# A nanobody against avian acyl carrier protein

The target was an avian acyl carrier protein, a member of the family that holds growing acyl chains during fatty acid synthesis. Its site was a largely helical surface where exposed hydrophobic side chains lay among many acidic ones, bordered by loops.

Target sequence: GTARITARITARYSPDHSPVPPGPARITAQYSPVQPGSQPSTLPPLTLADIKERVLYVLKLYDKIDPEKLTAESHFMKDLGLDSLDQVEIIMAMEDEFGFEIPDGDAEKLMCPQEIVDYIADKKDIYE

Starting nanobody (VHH) sequence: DVQLQESGGGSVQAGGSLTLSCTASGLTSTNIIMGWYRQAPGKERELIATILSGGTTLYKDSVQGRFIITRDNTGDNTKSTVTLQMNRLKPEDTAVYYCNTYIRGSGVSTWGQGTRVTVSS

The two are predicted to dock like this:
């Protein structure tokens, strides 16, 4: 069942002429996926700091974000130069990272990393 | 597994029109985002048009007003088709165009094989 979660890190080849889809205009993440069946009761509680670290990590991998300009408060459009389509791709990457849907009406309001952190924390009932 | 079938590419003179089509099959959910990306020679792949699970469409500024994405979900919940009507094509639109399907909740993303579009001046 949870092998899907462990495989959600996308495999990569050279973006030129590769048999997998080329081009990582989407955020592509390399991370250790949750190991199903082995960790659910023994994992440390997810914290606000953990969520923030993961959100910023995912964003640092986004091709169009200059990591030197990225802070939790950097506005996607005003500070990072992104557009509404980039914001959609970021939301898709966050859904994939955290394993739940962010409905369109909520997603359209998330314009900086801290807002994403706060939203995820609220939905997962995390206040620390 | 989700399978994508793309069609509609080719060569056209500047000012012309083309329609790209992408049919996703094997869908496990109707809660999906579908979109078109393109990759011009020597450039990064970019998302240019998307239709969100609720039906809202969004476009890159460079194609706004010229390209139209539409989606037709059949009564068969395992299939969905999107089209990209490309009008008033410019040589700058020359690229390989990729369909993408993303299943909300599960995070499954599937890419098409790519469809070449060439616009001659």

All structures and effects on binding were computed rather than measured. Residues are numbered sequentially along each chain, not by an antibody scheme. Each candidate was made from the template, meaning the best design up to that point.

## The acidic rim

In simulations of the complex, the N31W/S109W candidate was predicted to bind far less favorably than the starting template. Binder N31, in CDR1, had hydrogen-bonded to target E101, while S109 in CDR3 had no steady partner. With the two bulky tryptophans, no reliable binding geometry emerged, and neither could be blamed alone.

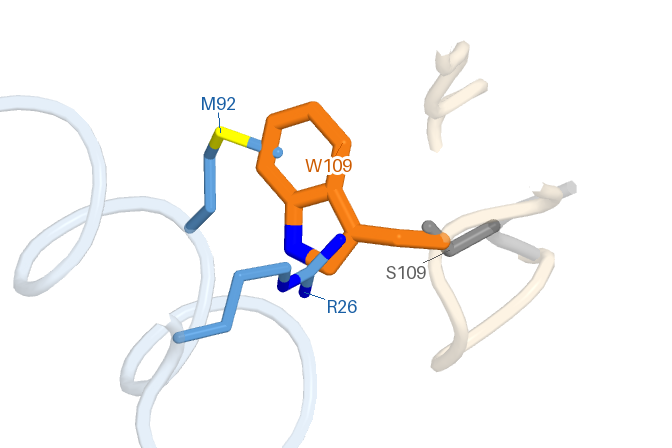
S109W is overlaid on the template's pose near target R26 and M92, with the old side chain gray, the new one orange and target residues blue. Throughout, dashed lines are the polar contacts of just the one model drawn; the discussion ignores those that don't recur across predictions.

For the N31E/S53I/Y59K candidate, predicted affinity fell steeply. Binder S53 and Y59 had only grazed target D104 and L85, respectively. The new complex could not be placed with confidence, although a glutamate at position 31 would plausibly repel target E101.

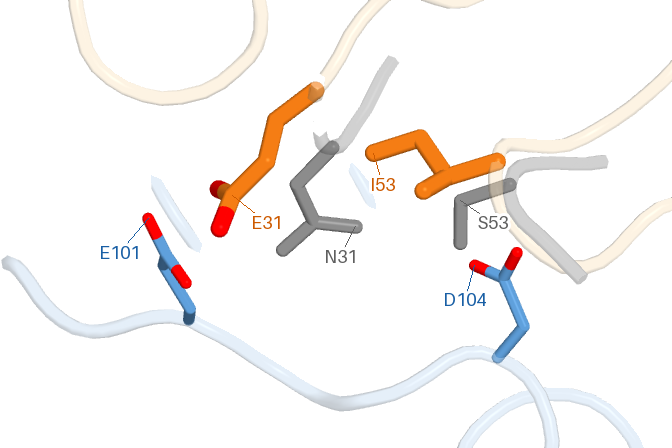
S53I and N31E are shown with target E101 and D104.

## CDR2 and the hydrophobic patch

Within the binder, L58I increased predicted affinity and was carried forward. Leucine had rested against target L85; isoleucine, branching closer to the backbone, reached both S84 and L85. That broader fit may have outweighed the packing that binder Y102 lost against target E95 as the nanobody shifted.

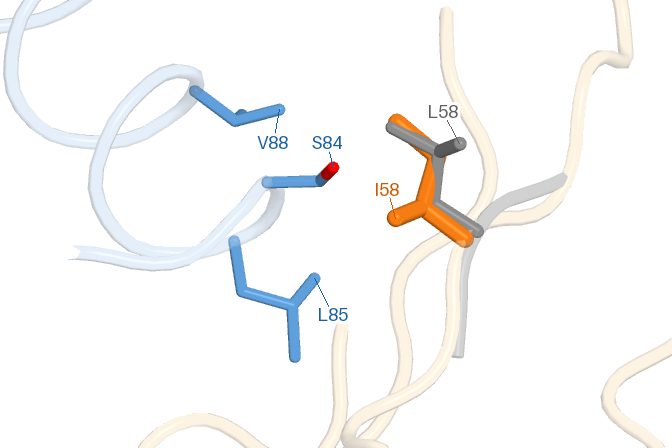
L58I is shown with target S84, L85 and V88.

The binding outlook for L52K/Y59F/G107P was computed to be strongly negative. Binder L52 had lain against target V88 and D104, whereas the other two positions made only glancing contact. No dependable pose remained. Putting a charge beside valine or stiffening CDR3 with proline could each have contributed.

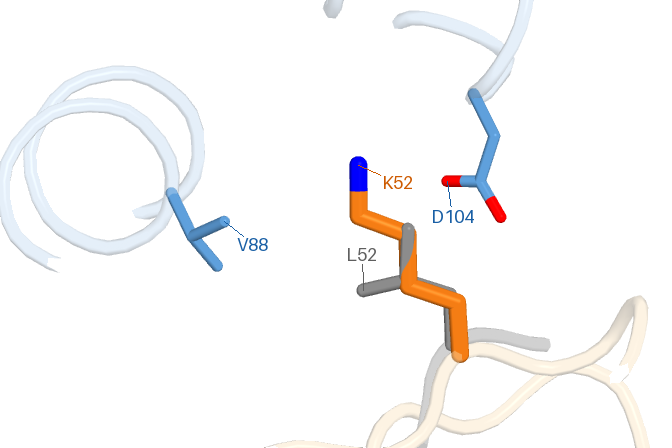
L52K is shown with target V88 and D104.

## CDR3 beside target D96

As a result of G107R, much predicted affinity was lost. Glycine had just brushed target R8 and D96, while arginine leaned on D96 and formed a salt bridge with it. The nanobody moved, and its S53 backbone gained a hydrogen bond to target D104. These apparently useful contacts did not explain the loss.

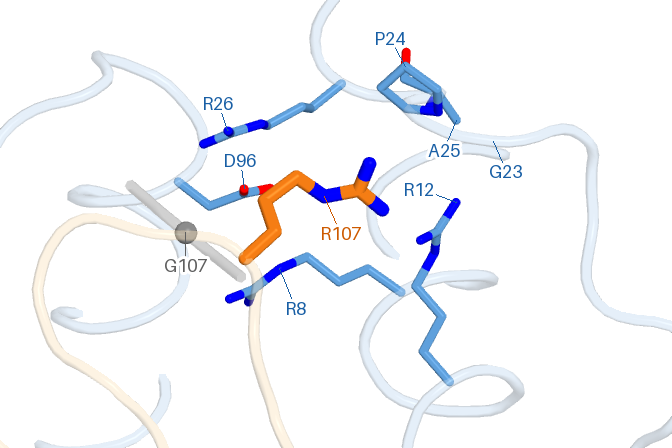
G107R is shown with target residues including R8, R12, R26 and D96.

G107D on the binder sent modelled binding far below the template's. Glycine's light contacts gave way to an uncertain pose. Repulsion from target D96 was possible, but the poor result with either charge suggested that this template had difficulty accommodating a side chain here.

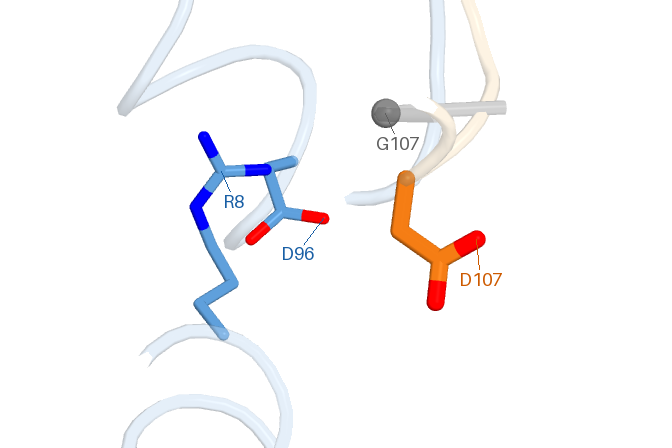
G107D is overlaid on the template's pose near target R8 and D96.

## The three loops across the site

In simulations, the N31H/G54N/Y102K candidate was predicted to bind more favorably, and it became the template. Binder H31 kept the hydrogen bond to target E101 and added packing against it. N54 nestled against target D104 and made a backbone hydrogen bond where glycine had hardly reached; in the shifted pose, binder S53 bonded to the same residue.

Binder K102 gave up tyrosine's hydrogen bonds to target E95 and the M92 backbone, but stayed against M92 and formed a salt bridge with D96. Lysine's greasy stem and charged tip seemed suited to that pair, although the three mutations shared the credit.

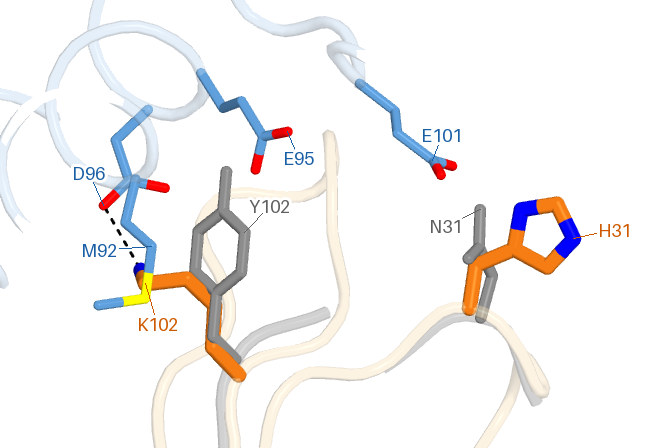
Y102K and N31H are shown with target M92, E95, D96 and E101.

For the I58L/G107R candidate, predicted affinity rose, and both mutations were kept. The restored leucine only skimmed target S84, L85 and V88, a looser fit than isoleucine's. Arginine turned glycine's faint contact with target D96 into close packing and a hydrogen bond to its backbone. As the pose adjusted, the binder's G105 backbone bonded to target E95, and binder W111 met target P21. Since G107R alone had been harmful earlier, its effect probably depended on the surrounding residues.

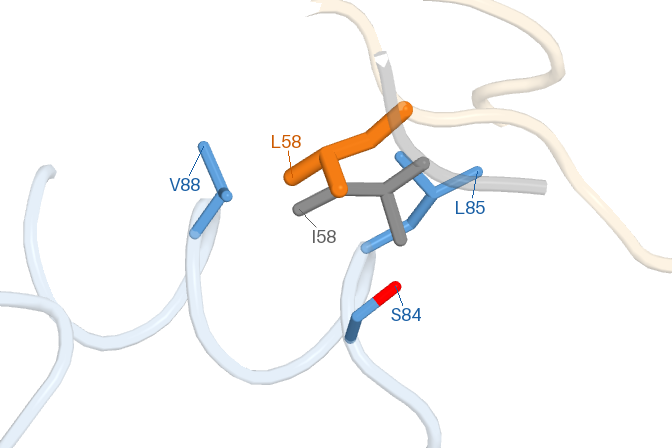
I58L is shown with target S84, L85 and V88.

## The middle of CDR3 and the acidic cluster

Within the binder, R104S/S106R/R107K sharply decreased predicted affinity. Binder R104 had formed salt bridges with target E95 and D104, lain along E101 and hydrogen-bonded to the I102 backbone. Serine was presumably too short for that network, but the candidate had no trustworthy pose, and the two mutations near target D96 could also have mattered.

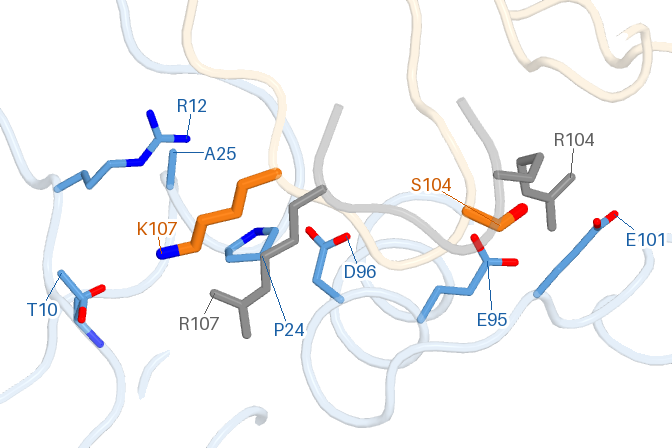
R104S and R107K are overlaid on the template's pose near target residues including E95, D96 and E101.

For T50R/R104A/R107P, the predicted outlook was very poor. The mutations removed both of these CDR3 arginines from their acidic partners and put a large cation where binder T50 had touched target L85. With no convincing complex, the costs could not be separated.

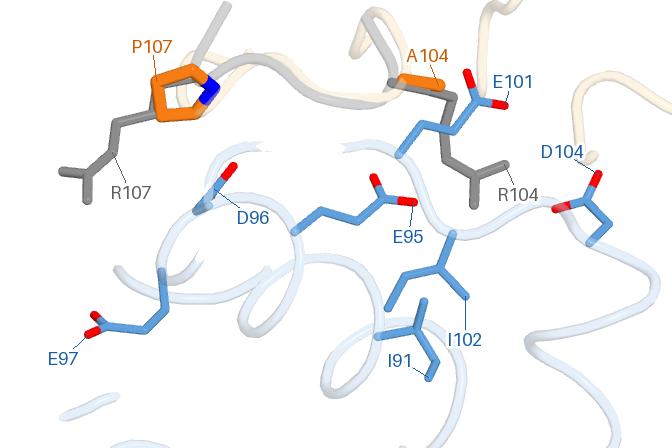
R104A and R107P are overlaid on the template's pose near target residues including E95, D96 and D104.

With L52Y/N100Y/G105R, a great deal of computed affinity was lost. Binder L52 had contacted target V88 and D104, the G105 backbone had bonded to target E95, and binder N100 had lacked a stable partner. All three replacements were larger, so crowding was plausible, but the pose was too uncertain to show it.

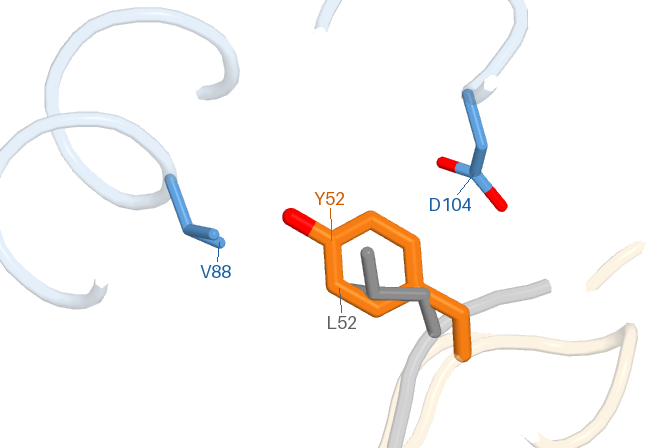
L52Y is overlaid on the template's pose near target V88 and D104.

R104K/G105Q on the binder brought predicted binding far down. Lysine retained the same kinds of contact as arginine, but glutamine lost glycine's backbone bond to target E95 and only grazed E101. The shifted binder also lost the packing of H31 against target E101 and of W111 against target P21. This hinted at a role for glycine in shaping the loop, without clearing the lysine.

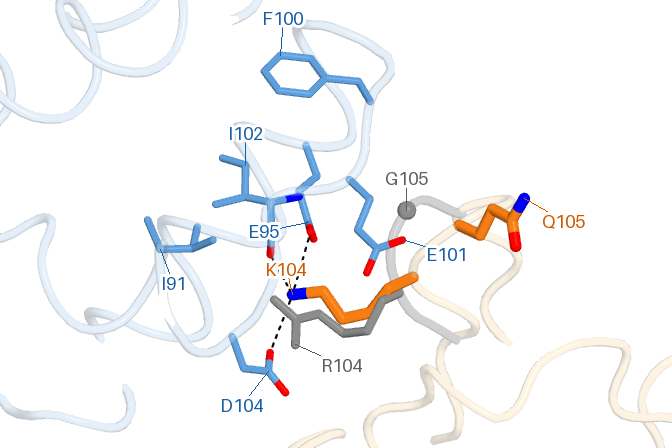
R104K and G105Q are shown with target residues including E95, E101, I102 and D104.

## CDR2 and CDR3 around target D104 and D96

In simulations, the S53K/R107G candidate was predicted to bind much less favorably than the template. Binder position 53 kept its backbone bond to target D104, but glycine scarcely reached target D96. The nanobody moved, losing N54's hold on target D104 and G105's bond to target E95. Binder R104 gained packing against E95, while binder D61 approached the like-charged target D83.

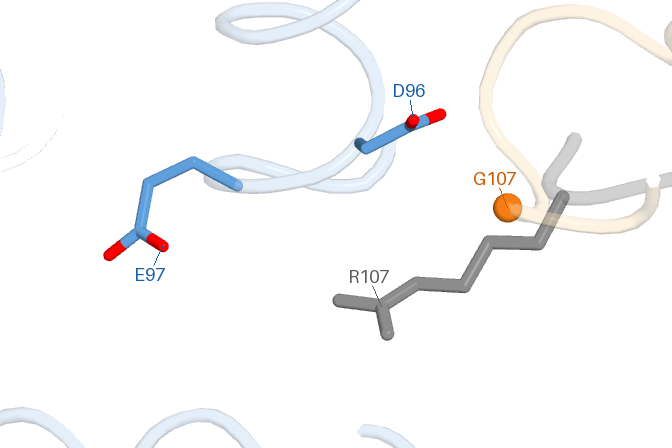
R107G is shown with target D96 and E97.

For the N54G/L58F/Y59R candidate, expected affinity fell markedly. Phenylalanine settled against target V88, and position 59 stayed marginal to target L85, but glycine largely let go of target D104. The shift also cost the binder its S53 hydrogen bond, its H31 packing and the salt bridge from K60 to target D83. A new bridge from binder R104 to target E101 apparently did not compensate.

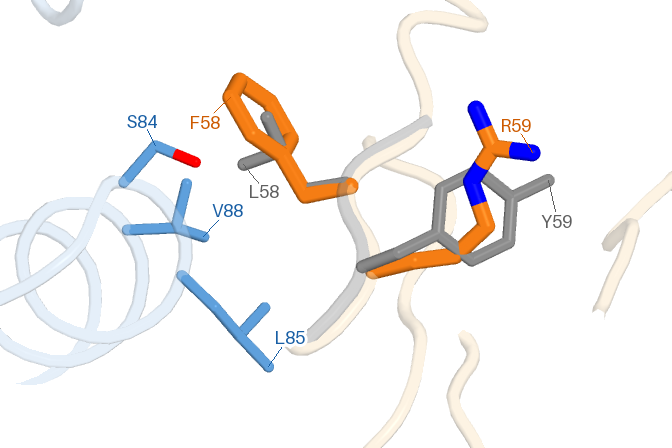
L58F and Y59R are shown with target S84, L85 and V88, with the old binder overlaid on the new pose.

Within the binder, R104L alone greatly decreased predicted affinity. No reliable pose remained. Leucine could supply neither salt bridges to target E95 and D104 nor a side-chain hydrogen bond, making this the most direct evidence that arginine's polar network anchored the complex.

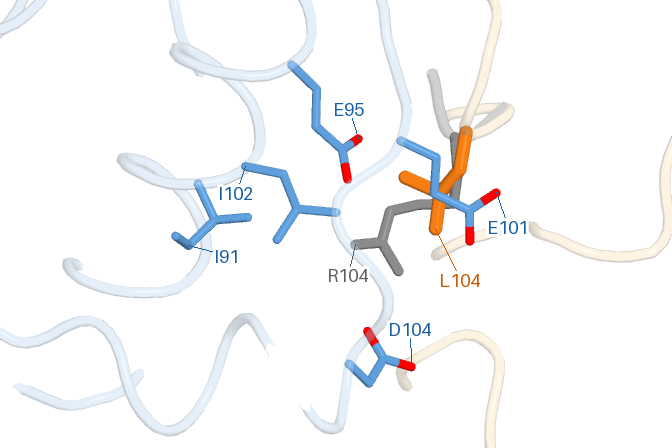
R104L is overlaid on the template's pose near target I91, E95, E101, I102 and D104.

The computed outlook for N54G/R107G was strongly unfavorable. The glycines still made backbone hydrogen bonds to target D104 and D96, respectively, but the side-chain packing disappeared. Binder S53 and G105 also lost their backbone bonds in the altered pose, suggesting that one or both side chains had helped seat the loops.

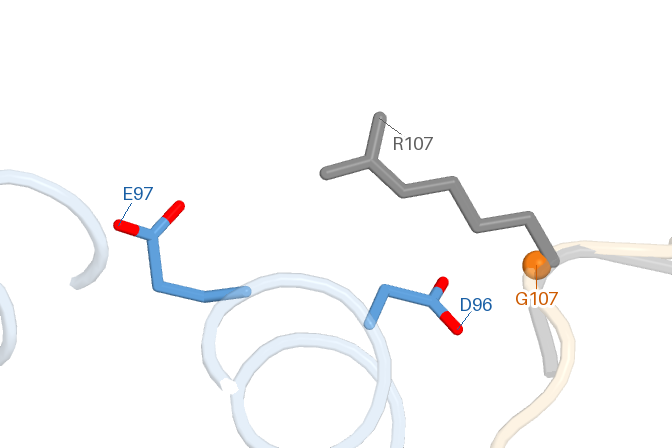
R107G is shown with target D96 and E97.

## The whole interface

The best design was the template established by I58L/G107R. It differed from the start by N31H, G54N, Y102K and G107R, and was predicted to bind far better, with a confidently modelled interface.

Final sequence: DVQLQESGGGSVQAGGSLTLSCTASGLTSTHIIMGWYRQAPGKERELIATILSNGTTLYKDSVQGRFIITRDNTGDNTKSTVTLQMNRLKPEDTAVYYCNTKIRGSRVSTWGQGTRVTVSS

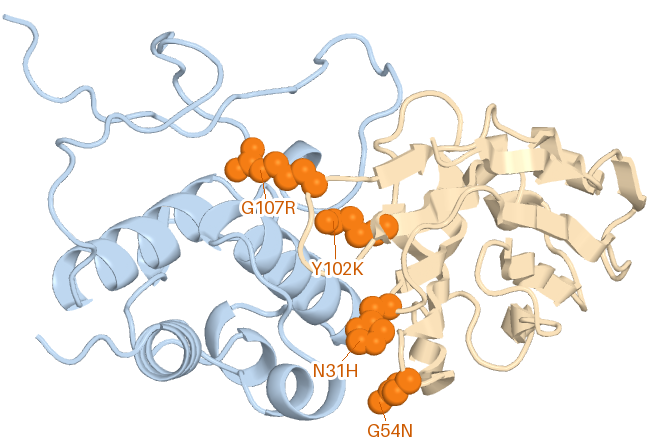
The final complex is shown with the target pale blue, the binder pale orange and the side chains that differ from the start as orange spheres.

The predictions favored long, positive side chains placed precisely against the acidic surface: binder R104 between target E95 and D104, and binder K102 across target M92 and D96. Binder R107 was favored only in the later context. Around them, the preferred combination had H31 against target E101, S53 and N54 at target D104, and a glycine at 105 bonding to target E95.

Uncharged binder residues I33, L47, T50 and L52 covered the hydrophobic patch of target L85, V88 and M92, with binder K60 bridging to target D83. Leucine or isoleucine served at position 58, depending on context. Framework residues Y37, R45, Y98 and W111 met the target's proline-rich loop from P19 to P22, though they were never varied.

The predictions argued most clearly against removing the charge at binder position 104. They also disfavored aspartate at 107 and combinations that put bulk or charge at 50, 52 or 105, or tryptophan or glutamate at 31. Extra positive charge alone was no guarantee of better predicted binding to this acidic site.